Target, a GTA-gp10 family protein from Rhodobacterales: MANKVRGEISAKFDGKEMKLVLSTNSICDLEEKTGLGIQDFLDRFRDTSKLNMSDTRLMFWALMLEDCEDATIKDAGRLIDQLKGREHSIMTEAVLAAFPDAEGEPGK
Starting binder, an antibody Fv: VH: QVQLVESGGGLVQPGGSLRLSCAASGLTGRPGDQNWVRQAPGKGLEWVSVISPLGFISYADSVKGRFTISRHNSKNTLYLEMNSLRPEDTAVYYCARGELGSYYYMAVWGQGTTVTVSS VL: DIQLTQSPSSLSASVGDRVTITCQASQDIGEFINWYQQKPGKAPKLLIYDTDNLYTGVPSRFSASGSGTDFTFTISSLQPEDIATYYCQHVSSHGGIWYTFGGGTKVEIK

A model of the two together, with the target as the first chain:
Amino acid sequence: MANKVRGEISAKFDGKEMKLVLSTNSICDLEEKTGLGIQDFLDRFRDTSKLNMSDTRLMFWALMLEDCEDATIKDAGRLIDQLKGREHSIMTEAVLAAFPDAEGEPGK
Amino acid sequence: QVQLVESGGGLVQPGGSLRLSCAASGLTGRPGDQNWVRQAPGKGLEWVSVISPLGFISYADSVKGRFTISRHNSKNTLYLEMNSLRPEDTAVYYCARGELGSYYYMAVWGQGTTVTVSS
Amino acid sequence: DIQLTQSPSSLSASVGDRVTITCQASQDIGEFINWYQQKPGKAPKLLIYDTDNLYTGVPSRFSASGSGTDFTFTISSLQPEDIATYYCQHVSSHGGIWYTFGGGTKVEIK
């Protein structure tokens, strides 16, 4: 469940609170992993029909790094499974906390 | 206090089209998921479609391919374009959204607009 | 797809009675269920979010609990203004964003 404390999002992972944040370092790690600038990566979430789970998993991997430097892509997948369908909402909150202007219109 | 007002409902024949609008006022900050929910006469609530803050869109299977959700962020307006309408689309259509910072419940609802599809 | 089954579909009770409504999910949804009230002729109103959190301004006679697949909504002392249909609701974002409502429970006063 996302933490409602201002400026911080968290969720339980394996029974422990996991801080979920995009920092400068985690953004750089995400850019290196994907080969894309962060804005180009964020644009990939504007699919009009369904979420891309591979990109969602990469986003959660980056979100975990501040609290778990050694988090793997597979760890992010397990976190998503434990979110029980809340992953899009939590990802959206975390992205908008880091990039308030990322909100977009479909087909624009 | 956020207010939502739907419009564009009416009587239409099967196969026809309508465009619903949902105007929002009183907004401060960014909305959560924006939804259309319908209720046929004497029936329960049925979710129709969502557009998320990042622009992700989803539809119920019953309307996929016939309905299109969209929004105009600077006008604070949500739309539902309905094509190839069927009698089973007859319902009151509500727009509903989460509040600021919440994306997983529908805290704010409009009063609804009625769509009647009849031969 | 996740399905929500509410029980009962309708009930009648006296003012002051304790009323209990159940909602069963087709799979484990953790604690992620919400409850809405819809009075006749009105739009729905959020009462409870994420299993047991009372939304702002909701009277304390409303409560809920549960986890996994089995959830319960309770009115501790039924009031005349509680005549309404009550819905449970879940959102899932696995493979797409999916809002699902239960079938509703109509509550009437004897």

The prefixes H: and L: mark the binder's heavy and light chains; residues without a prefix belong to the target. Numbering is sequential along each chain shown, not an antibody scheme. Every structure here is computed, and so is every outcome, which reflects how a structure prediction model rates each variant's interface; nothing is measured.

The site centers on a target helix carrying Arg86, His88, Ser89, Thr92, Val95 and Leu96, flanked by a loop with Lys84 and Gly85 and an acidic stretch with Glu103 and Glu105. In the starting model the heavy chain covers the greasy side, where H:Leu54 sits against Thr92, Val95, Leu96 and Ala102. The light chain faces the basic end: L:Asp50 forms a salt bridge with Arg86, L:Asp28 another with Lys84, and L:Phe32 lies against both. This design is the first incumbent.

### Trial 1: H:98 and H:102

The mutations are H:glycine 98 to aspartate and H:serine 102 to proline, both in CDR-H3. H:Gly98 has no steady target contact, and H:Ser102 only grazes Glu93. With both being evaluated, the predicted result is a far looser binder than the incumbent, which stays. The model settles on no reliable placement for the variant, so new contacts can't be read. Proline's rigidity may disturb the loop, though the pair can't be separated.

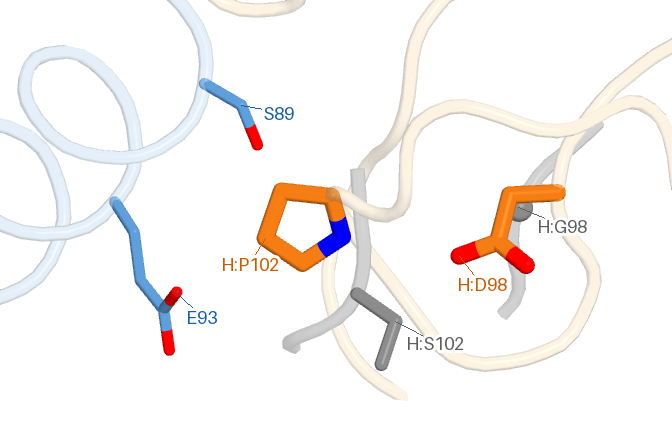
Close-up of H:serine 102 to proline and H:glycine 98 to aspartate, with old side chains in gray, new ones in orange, and target Ser89 and Glu93 in blue. Here and below, any dashes link polar atoms that lie close in one sampled model; a bond that most other predictions lack is treated as absent in the text.

### Trial 2: H:102 and L:97

H:serine 102 to proline returns, now with L:isoleucine 97 to proline in CDR-L3. H:Ser102 brushes Glu93, while L:Ile97 rests on His88. This variant is predicted to be a far weaker binder than the incumbent, which is kept. Again no dependable pose emerges. The H:102 mutation is common to both trials so far, and a stiffened CDR-H3 is a possible reason, but its partners leave that unproven.

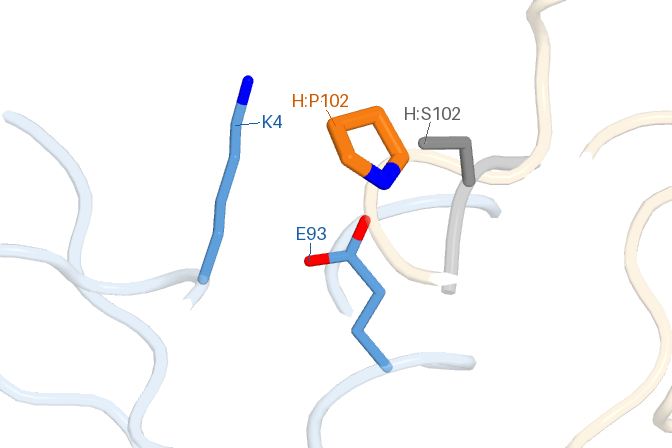
Close-up of H:serine 102 to proline, with target Lys4 and Glu93.

### Trial 3: L:32 and L:97

L:phenylalanine 32 to tyrosine is paired with L:isoleucine 97 to proline. L:Phe32 lies against Lys84 and Arg86; L:Ile97 covers His88. What the pair produces, where the target is concerned, is weaker predicted binding, and the incumbent stands. The variant's pose is too uncertain to show what either new residue does, so the contacts don't explain the loss.

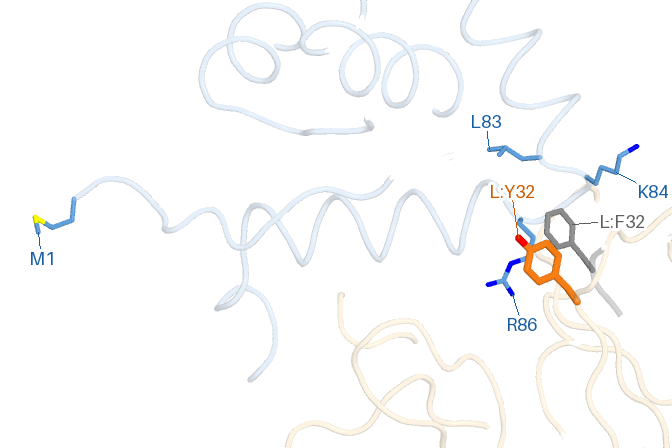
Close-up of L:phenylalanine 32 to tyrosine, with target Met1, Leu83, Lys84 and Arg86.

### Trial 4: H:52 and H:53

Two neighbors in CDR-H2 change: H:serine 52 to glycine and H:proline 53 to glycine. H:Ser52 hydrogen-bonds to His88 and packs against it; H:Pro53 packs on Thr92 and shares a backbone-to-backbone hydrogen bond with Gly104. The double mutant comes out, by prediction, a far looser binder than the incumbent, so neither change is kept. No trustworthy pose is available. Glycine has no side chain, so losing the serine's polar contact and the proline's packing is a likely cause.

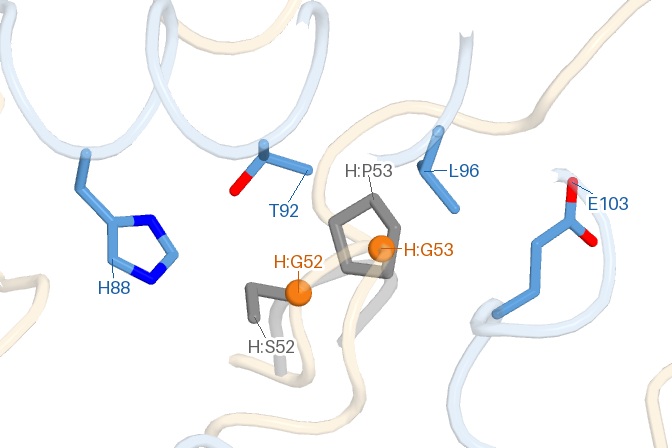
Close-up of H:proline 53 to glycine and H:serine 52 to glycine, with target His88, Thr92, Leu96 and Glu103.

### Trial 5: H:30, H:33 and H:98

The mutations are H:arginine 30 to isoleucine, H:aspartate 33 to tyrosine and H:glycine 98 to aspartate. H:Arg30 packs on Leu96 and its side chain hydrogen-bonds to that residue's backbone; H:Asp33 and H:Gly98 have no steady contact. The triple variant is a weaker binder than the incumbent, according to the model, and is dropped. Its pose is unreliable. Isoleucine can't replace arginine's hydrogen bond, which may contribute, but three changes came together.

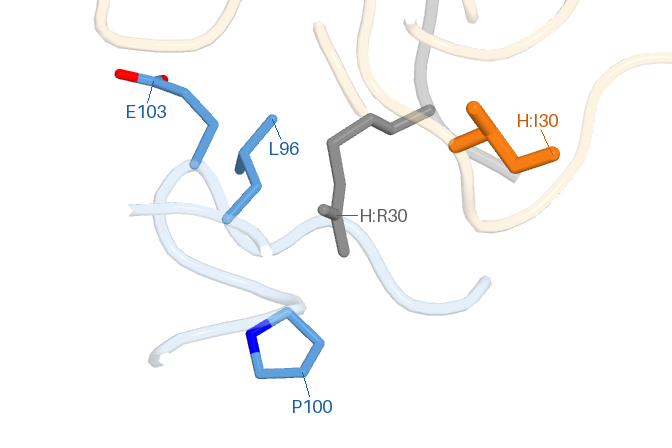
Close-up of H:arginine 30 to isoleucine, with target Leu96, Pro100 and Glu103.

### Trial 6: H:56 and H:104

H:phenylalanine 56 to glutamine joins H:tyrosine 104 to aspartate. H:Phe56 packs on Ser49, Lys50, Leu51 and His88; H:Tyr104 packs on Arg86. Together they produce tighter predicted binding, and this variant becomes the incumbent with both mutations. H:Asp104 still packs on Arg86, now adding a salt bridge to it and a hydrogen bond to Ser89, while H:Gln56 shifts to Phe45. H:Asp33 also gains a hydrogen bond to His88. The new charge pairing with Arg86 is a plausible source of the gain, though H:Gln56 arrives alongside it.

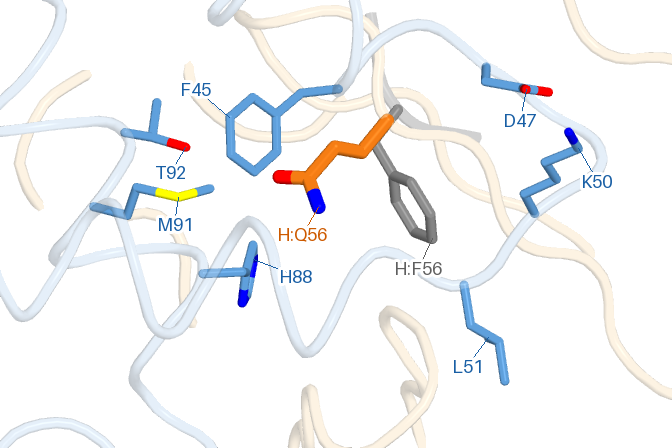
Close-up of H:phenylalanine 56 to glutamine, with target Phe45, Asp47, Lys50, Leu51, His88, Met91 and Thr92.

### Trial 7: H:30, H:33 and L:32

H:arginine 30 to isoleucine and H:aspartate 33 to tyrosine are combined with L:phenylalanine 32 to tyrosine. In the new incumbent, H:Arg30 packs on Pro100 and hydrogen-bonds to its backbone, H:Asp33 hydrogen-bonds to His88, and L:Phe32 lies on Lys84 and Arg86. This trio gives a far looser binder than the incumbent in the model's estimate, and is not carried forward. No confident placement exists. Losing the polar reach of H:Arg30 may hurt, but the contacts can't apportion blame.

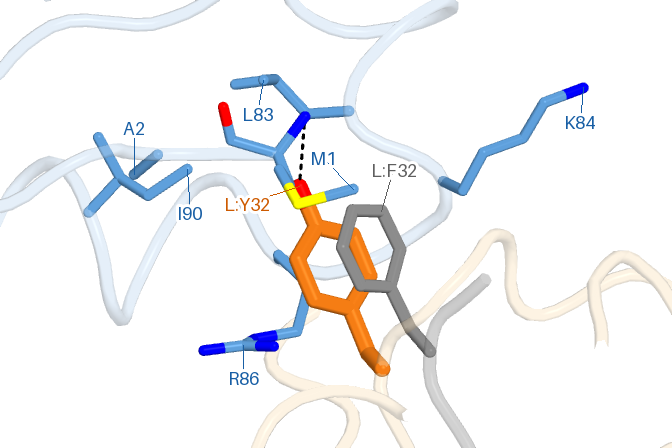
Close-up of L:phenylalanine 32 to tyrosine, with target Met1, Ala2, Leu83, Lys84, Arg86 and Ile90.

### Trial 8: H:33, H:100 and L:32

Three side chains shrink: H:aspartate 33 to glycine, H:leucine 100 to alanine and L:phenylalanine 32 to leucine. H:Asp33 hydrogen-bonds to His88, H:Leu100 grazes Lys4, and L:Phe32 spans Lys84 and Arg86. The variant is expected to be a far weaker binder than the incumbent, which remains. H:Gly33 makes no steady contact, L:Leu32 keeps Arg86 but not Lys84, and the whole pose shifts, costing the salt bridge between L:Asp28 and Lys84. Smaller side chains probably hold the site less firmly.

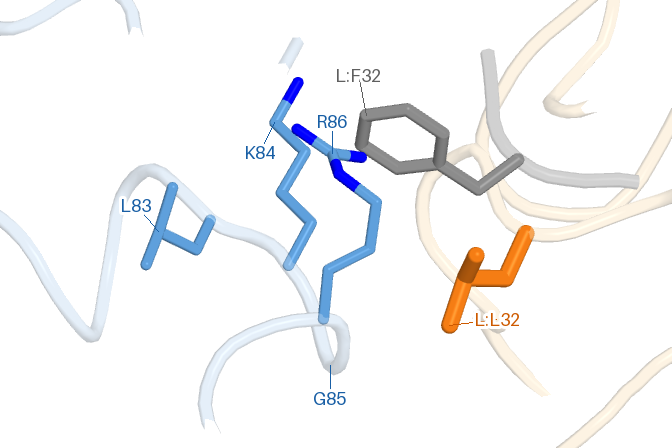
Close-up of L:phenylalanine 32 to leucine, with target Leu83, Lys84, Gly85 and Arg86.

### Trial 9: H:54, H:101 and L:96

The mutations are H:leucine 54 to tyrosine, H:glycine 101 to proline and L:glycine 96 to isoleucine. H:Leu54 packs on Thr92, Val95 and Leu96; H:Gly101 skims Lys4 and Glu93; L:Gly96 has no steady contact. What they produce is far weaker binding, as predicted, and the incumbent holds. With no reliable pose, the cause stays open, but tyrosine may be too bulky and polar for the greasy spot leucine fills.

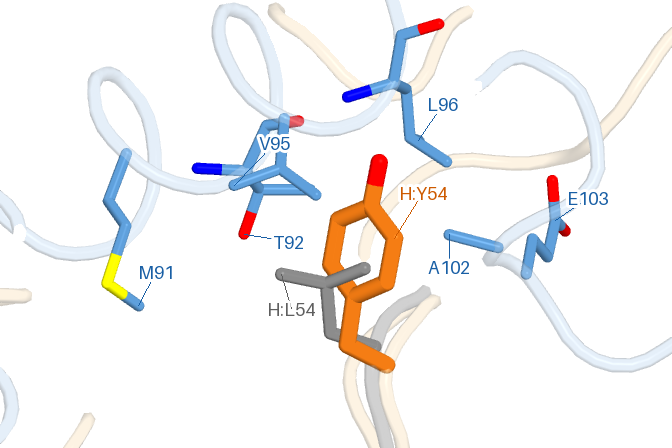
Close-up of H:leucine 54 to tyrosine, the variant laid onto the earlier design's pose, with target Met91, Thr92, Val95, Leu96, Ala102 and Glu103.

### Trial 10: H:107, L:32 and L:96

H:alanine 107 to aspartate, L:phenylalanine 32 to tyrosine and L:glycine 96 to arginine are evaluated together. Only L:Phe32 has firm contacts, with Lys84 and Arg86; the other two positions have none that are steady. The resulting binder is predicted to be tighter than the incumbent, and all three mutations are carried forward. L:Tyr32 keeps both contacts and adds Met1, L:Arg96 just reaches Leu51, and H:Asp107 still touches nothing steadily. Tyrosine's retained aromatic ring with its wider reach may help, but no single change can claim the gain.

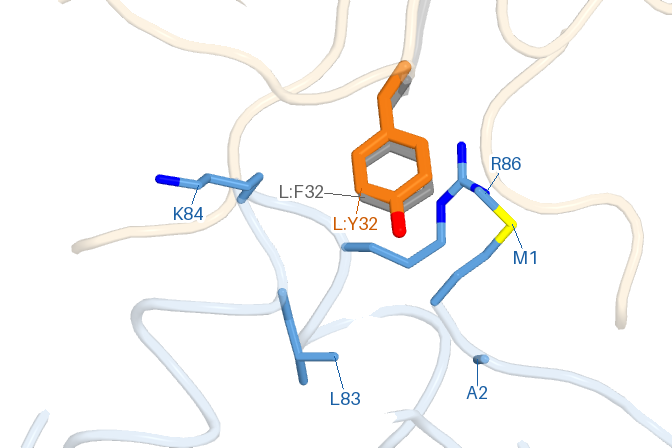
Close-up of L:phenylalanine 32 to tyrosine, with target Met1, Ala2, Leu83, Lys84 and Arg86.

### Trial 11: H:33, H:98 and H:102

H:aspartate 33 to tyrosine, H:glycine 98 to aspartate and H:serine 102 to proline come together. H:Asp33 hydrogen-bonds to His88, while the other two lack steady contacts. The variant is, by computation, a weaker binder than the incumbent and is set aside. H:Tyr33 actually gains contacts, packing on Ser89 and Thr92 and hydrogen-bonding to Thr92 and the backbone of His88. Yet H:Arg30 loses its salt bridge with Glu103 and its hydrogen bond to the backbone of Pro100, a loss that may outweigh the gain.

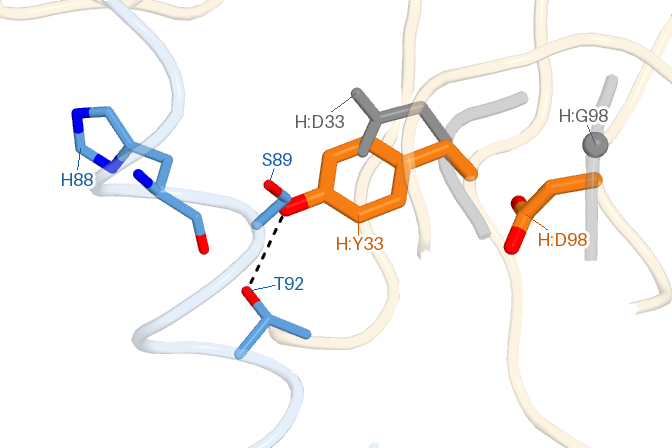
Close-up of H:aspartate 33 to tyrosine and H:glycine 98 to aspartate, with target His88, Ser89 and Thr92.

### Trial 12: H:103, L:31 and L:97

H:tyrosine 103 to proline, L:glutamate 31 to aspartate and L:isoleucine 97 to proline are tested. H:Tyr103 packs on Ala2 and Arg86, L:Glu31 grazes Met1, and L:Ile97 packs on His88. Where the target is concerned, they produce tighter predicted binding, so all three enter the incumbent. H:Pro103 merely skims Arg86, L:Asp31 has no steady contact, and L:Pro97 still covers His88. Direct contacts don't explain the improvement; stiffer loops are one possibility.

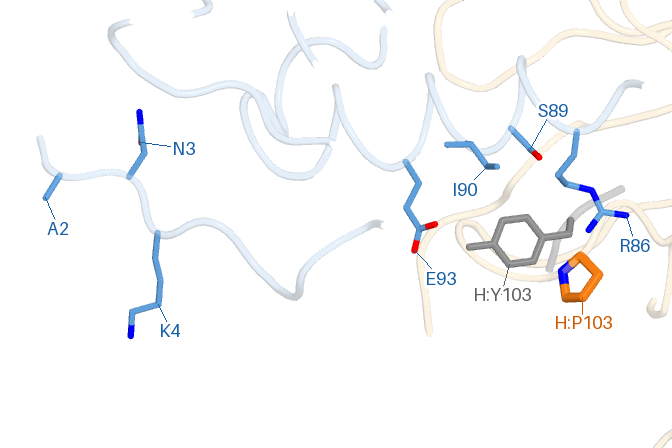
Close-up of H:tyrosine 103 to proline, with target Ala2, Asn3, Lys4, Arg86, Ser89, Ile90 and Glu93.

### Trial 13: H:55, H:56 and L:32

The mutations are H:glycine 55 to methionine, H:glutamine 56 to tyrosine and L:tyrosine 32 to arginine. H:Gly55 lightly touches Phe45, Arg46, Thr48 and Pro106; H:Gln56 packs on Phe45 and Leu51; L:Tyr32 packs on Lys84 and Arg86. The triple mutant is modelled as a far looser binder than the incumbent, which stays. H:Met55 packs on Arg46 and Gly104, and H:Tyr56 on Phe45 and Met91, but L:Arg32 sits near Arg86, and H:Asp104 loses its salt bridge there. Like charges crowding Arg86 are a likely problem.

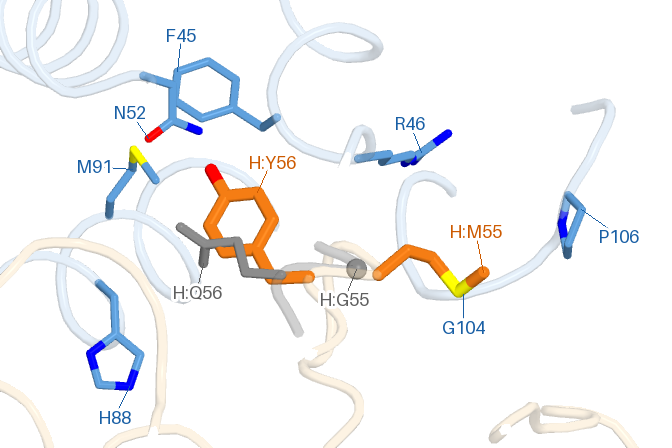
Close-up of H:glutamine 56 to tyrosine and H:glycine 55 to methionine, with target Phe45, Arg46, Asn52, His88, Met91, Gly104 and Pro106.

### Trial 14: H:101, L:30 and L:50

H:glycine 101 to phenylalanine, L:glycine 30 to proline and L:aspartate 50 to serine are combined. H:Gly101 grazes Glu93, L:Gly30 grazes Lys84, and L:Asp50 holds a salt bridge with Arg86. This is predicted to be a far weaker binder than the incumbent, and nothing is kept. The pose is unreliable. Serine carries no charge to pair with Arg86, which may account for part of the loss.

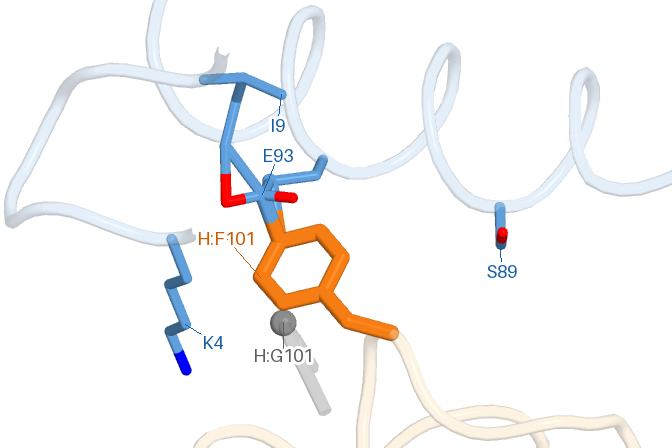
Close-up of H:glycine 101 to phenylalanine, with target Lys4, Ile9, Ser89 and Glu93.

### Trial 15: H:30 and H:104

H:arginine 30 to serine is paired with H:aspartate 104 to serine. H:Arg30 packs on Leu96, hydrogen-bonds to the backbone of Pro100 and forms a salt bridge with Glu103; H:Asp104 packs on and pairs with Arg86 and hydrogen-bonds to Ser89. The outcome is weaker predicted binding, and the incumbent is unchanged. H:Ser30 only skims Glu103, and H:Ser104 only skims His88 and Ser89. Two charge pairs vanish, a likely reason for the loss.

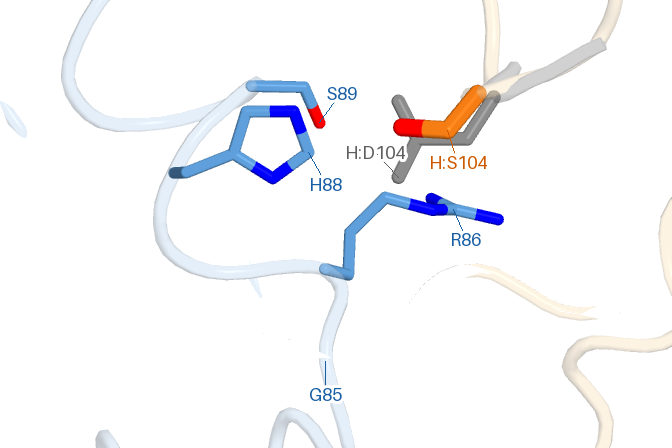
Close-up of H:aspartate 104 to serine, with target Gly85, Arg86, His88 and Ser89.

### Trial 16: L:91, L:93 and L:95

Three CDR-L3 mutations are made: L:valine 91 to proline, L:serine 93 to glutamate and L:glycine 95 to histidine. L:Val91 grazes Lys84, Gly85 and His88; L:Ser93 packs on Gly85 and Glu87 and hydrogen-bonds to Glu87; L:Gly95 brushes Leu51, Met53 and Thr56. The model expects a far looser binder than the incumbent, which survives. L:His95 gains Met53 and Glu87, but L:Glu93 loses steady contact, and H:Asp33 loses His88. Repulsion between L:Glu93 and Glu87 is a plausible contributor.

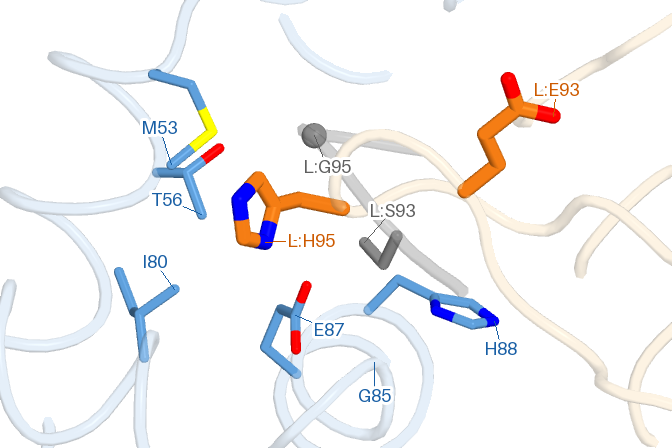
Close-up of L:glycine 95 to histidine and L:serine 93 to glutamate, with target Met53, Thr56, Ile80, Gly85, Glu87 and His88.

### Trial 17: H:33, H:53 and L:95

H:aspartate 33 to glutamine, H:proline 53 to arginine and L:glycine 95 to asparagine are evaluated. H:Asp33 hydrogen-bonds to His88, H:Pro53 packs on Thr92, and L:Gly95 touches Leu51, Met53 and Thr56 lightly. The variant is predicted to be a far weaker binder than the incumbent, so it isn't adopted. No confident pose shows why; a long, charged arginine may fit poorly where compact proline packs.

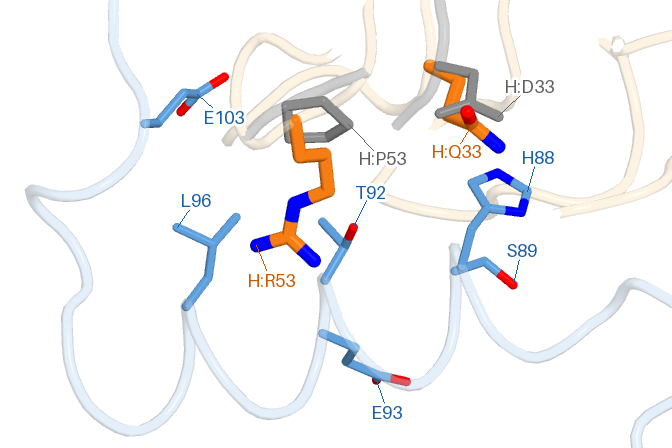
Close-up of H:proline 53 to arginine and H:aspartate 33 to glutamine, the variant laid onto the earlier design's pose, with target His88, Ser89, Thr92, Glu93, Leu96 and Glu103.

### The final design

The incumbent from trial 12 is the overall best, predicted to bind far more strongly than the starting design: VH: QVQLVESGGGLVQPGGSLRLSCAASGLTGRPGDQNWVRQAPGKGLEWVSVISPLGQISYADSVKGRFTISRHNSKNTLYLEMNSLRPEDTAVYYCARGELGSPDYMDVWGQGTTVTVSS VL: DIQLTQSPSSLSASVGDRVTITCQASQDIGDYINWYQQKPGKAPKLLIYDTDNLYTGVPSRFSASGSGTDFTFTISSLQPEDIATYYCQHVSSHGRPWYTFGGGTKVEIK

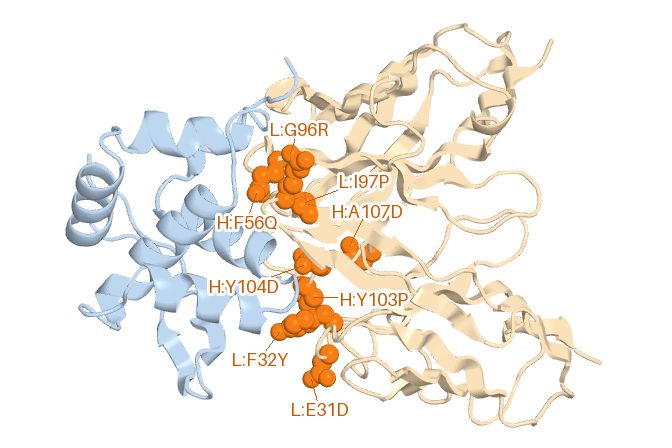
The whole final complex, with the target in pale blue, the binder in pale orange, and side chains that differ from the start as orange spheres.

### What this target wants

The predictions favor acidic side chains around Arg86. H:Asp104 and L:Asp50 both pair with it, and variants that replace either with serine fare worse, though always with other mutations present. L:32 favors an aromatic residue beside Lys84 and Arg86: leucine and arginine both appear in losing sets, while tyrosine appears in losing sets and a winning one, so its own effect is unsettled. L:Asp28, never mutated, pairs with Lys84.

At the other end, H:30 favors arginine, which reaches Glu103 and the backbone of Pro100; isoleucine and serine both accompany losses. Between the ends, H:Leu54 fills the greasy patch of Thr92, Val95 and Leu96, and H:Pro53 packs beside it. Tyrosine at H:54, and glycine or arginine at H:53, come with large predicted losses. H:Asp33, bonded to His88, is best left alone: tyrosine, glycine and glutamine all lose there, never tested singly.

The things to avoid are positive charge crowding Arg86, negative charge at L:93 near Glu87, and the loss of compact side chains over the helix. Proline needs caution: at H:102 it accompanies a loss every time, whereas at L:97 it has mixed results. Contact counts alone are a poor guide, since H:Tyr33 gains contacts in a losing variant and H:Pro103 sheds them in a winning one.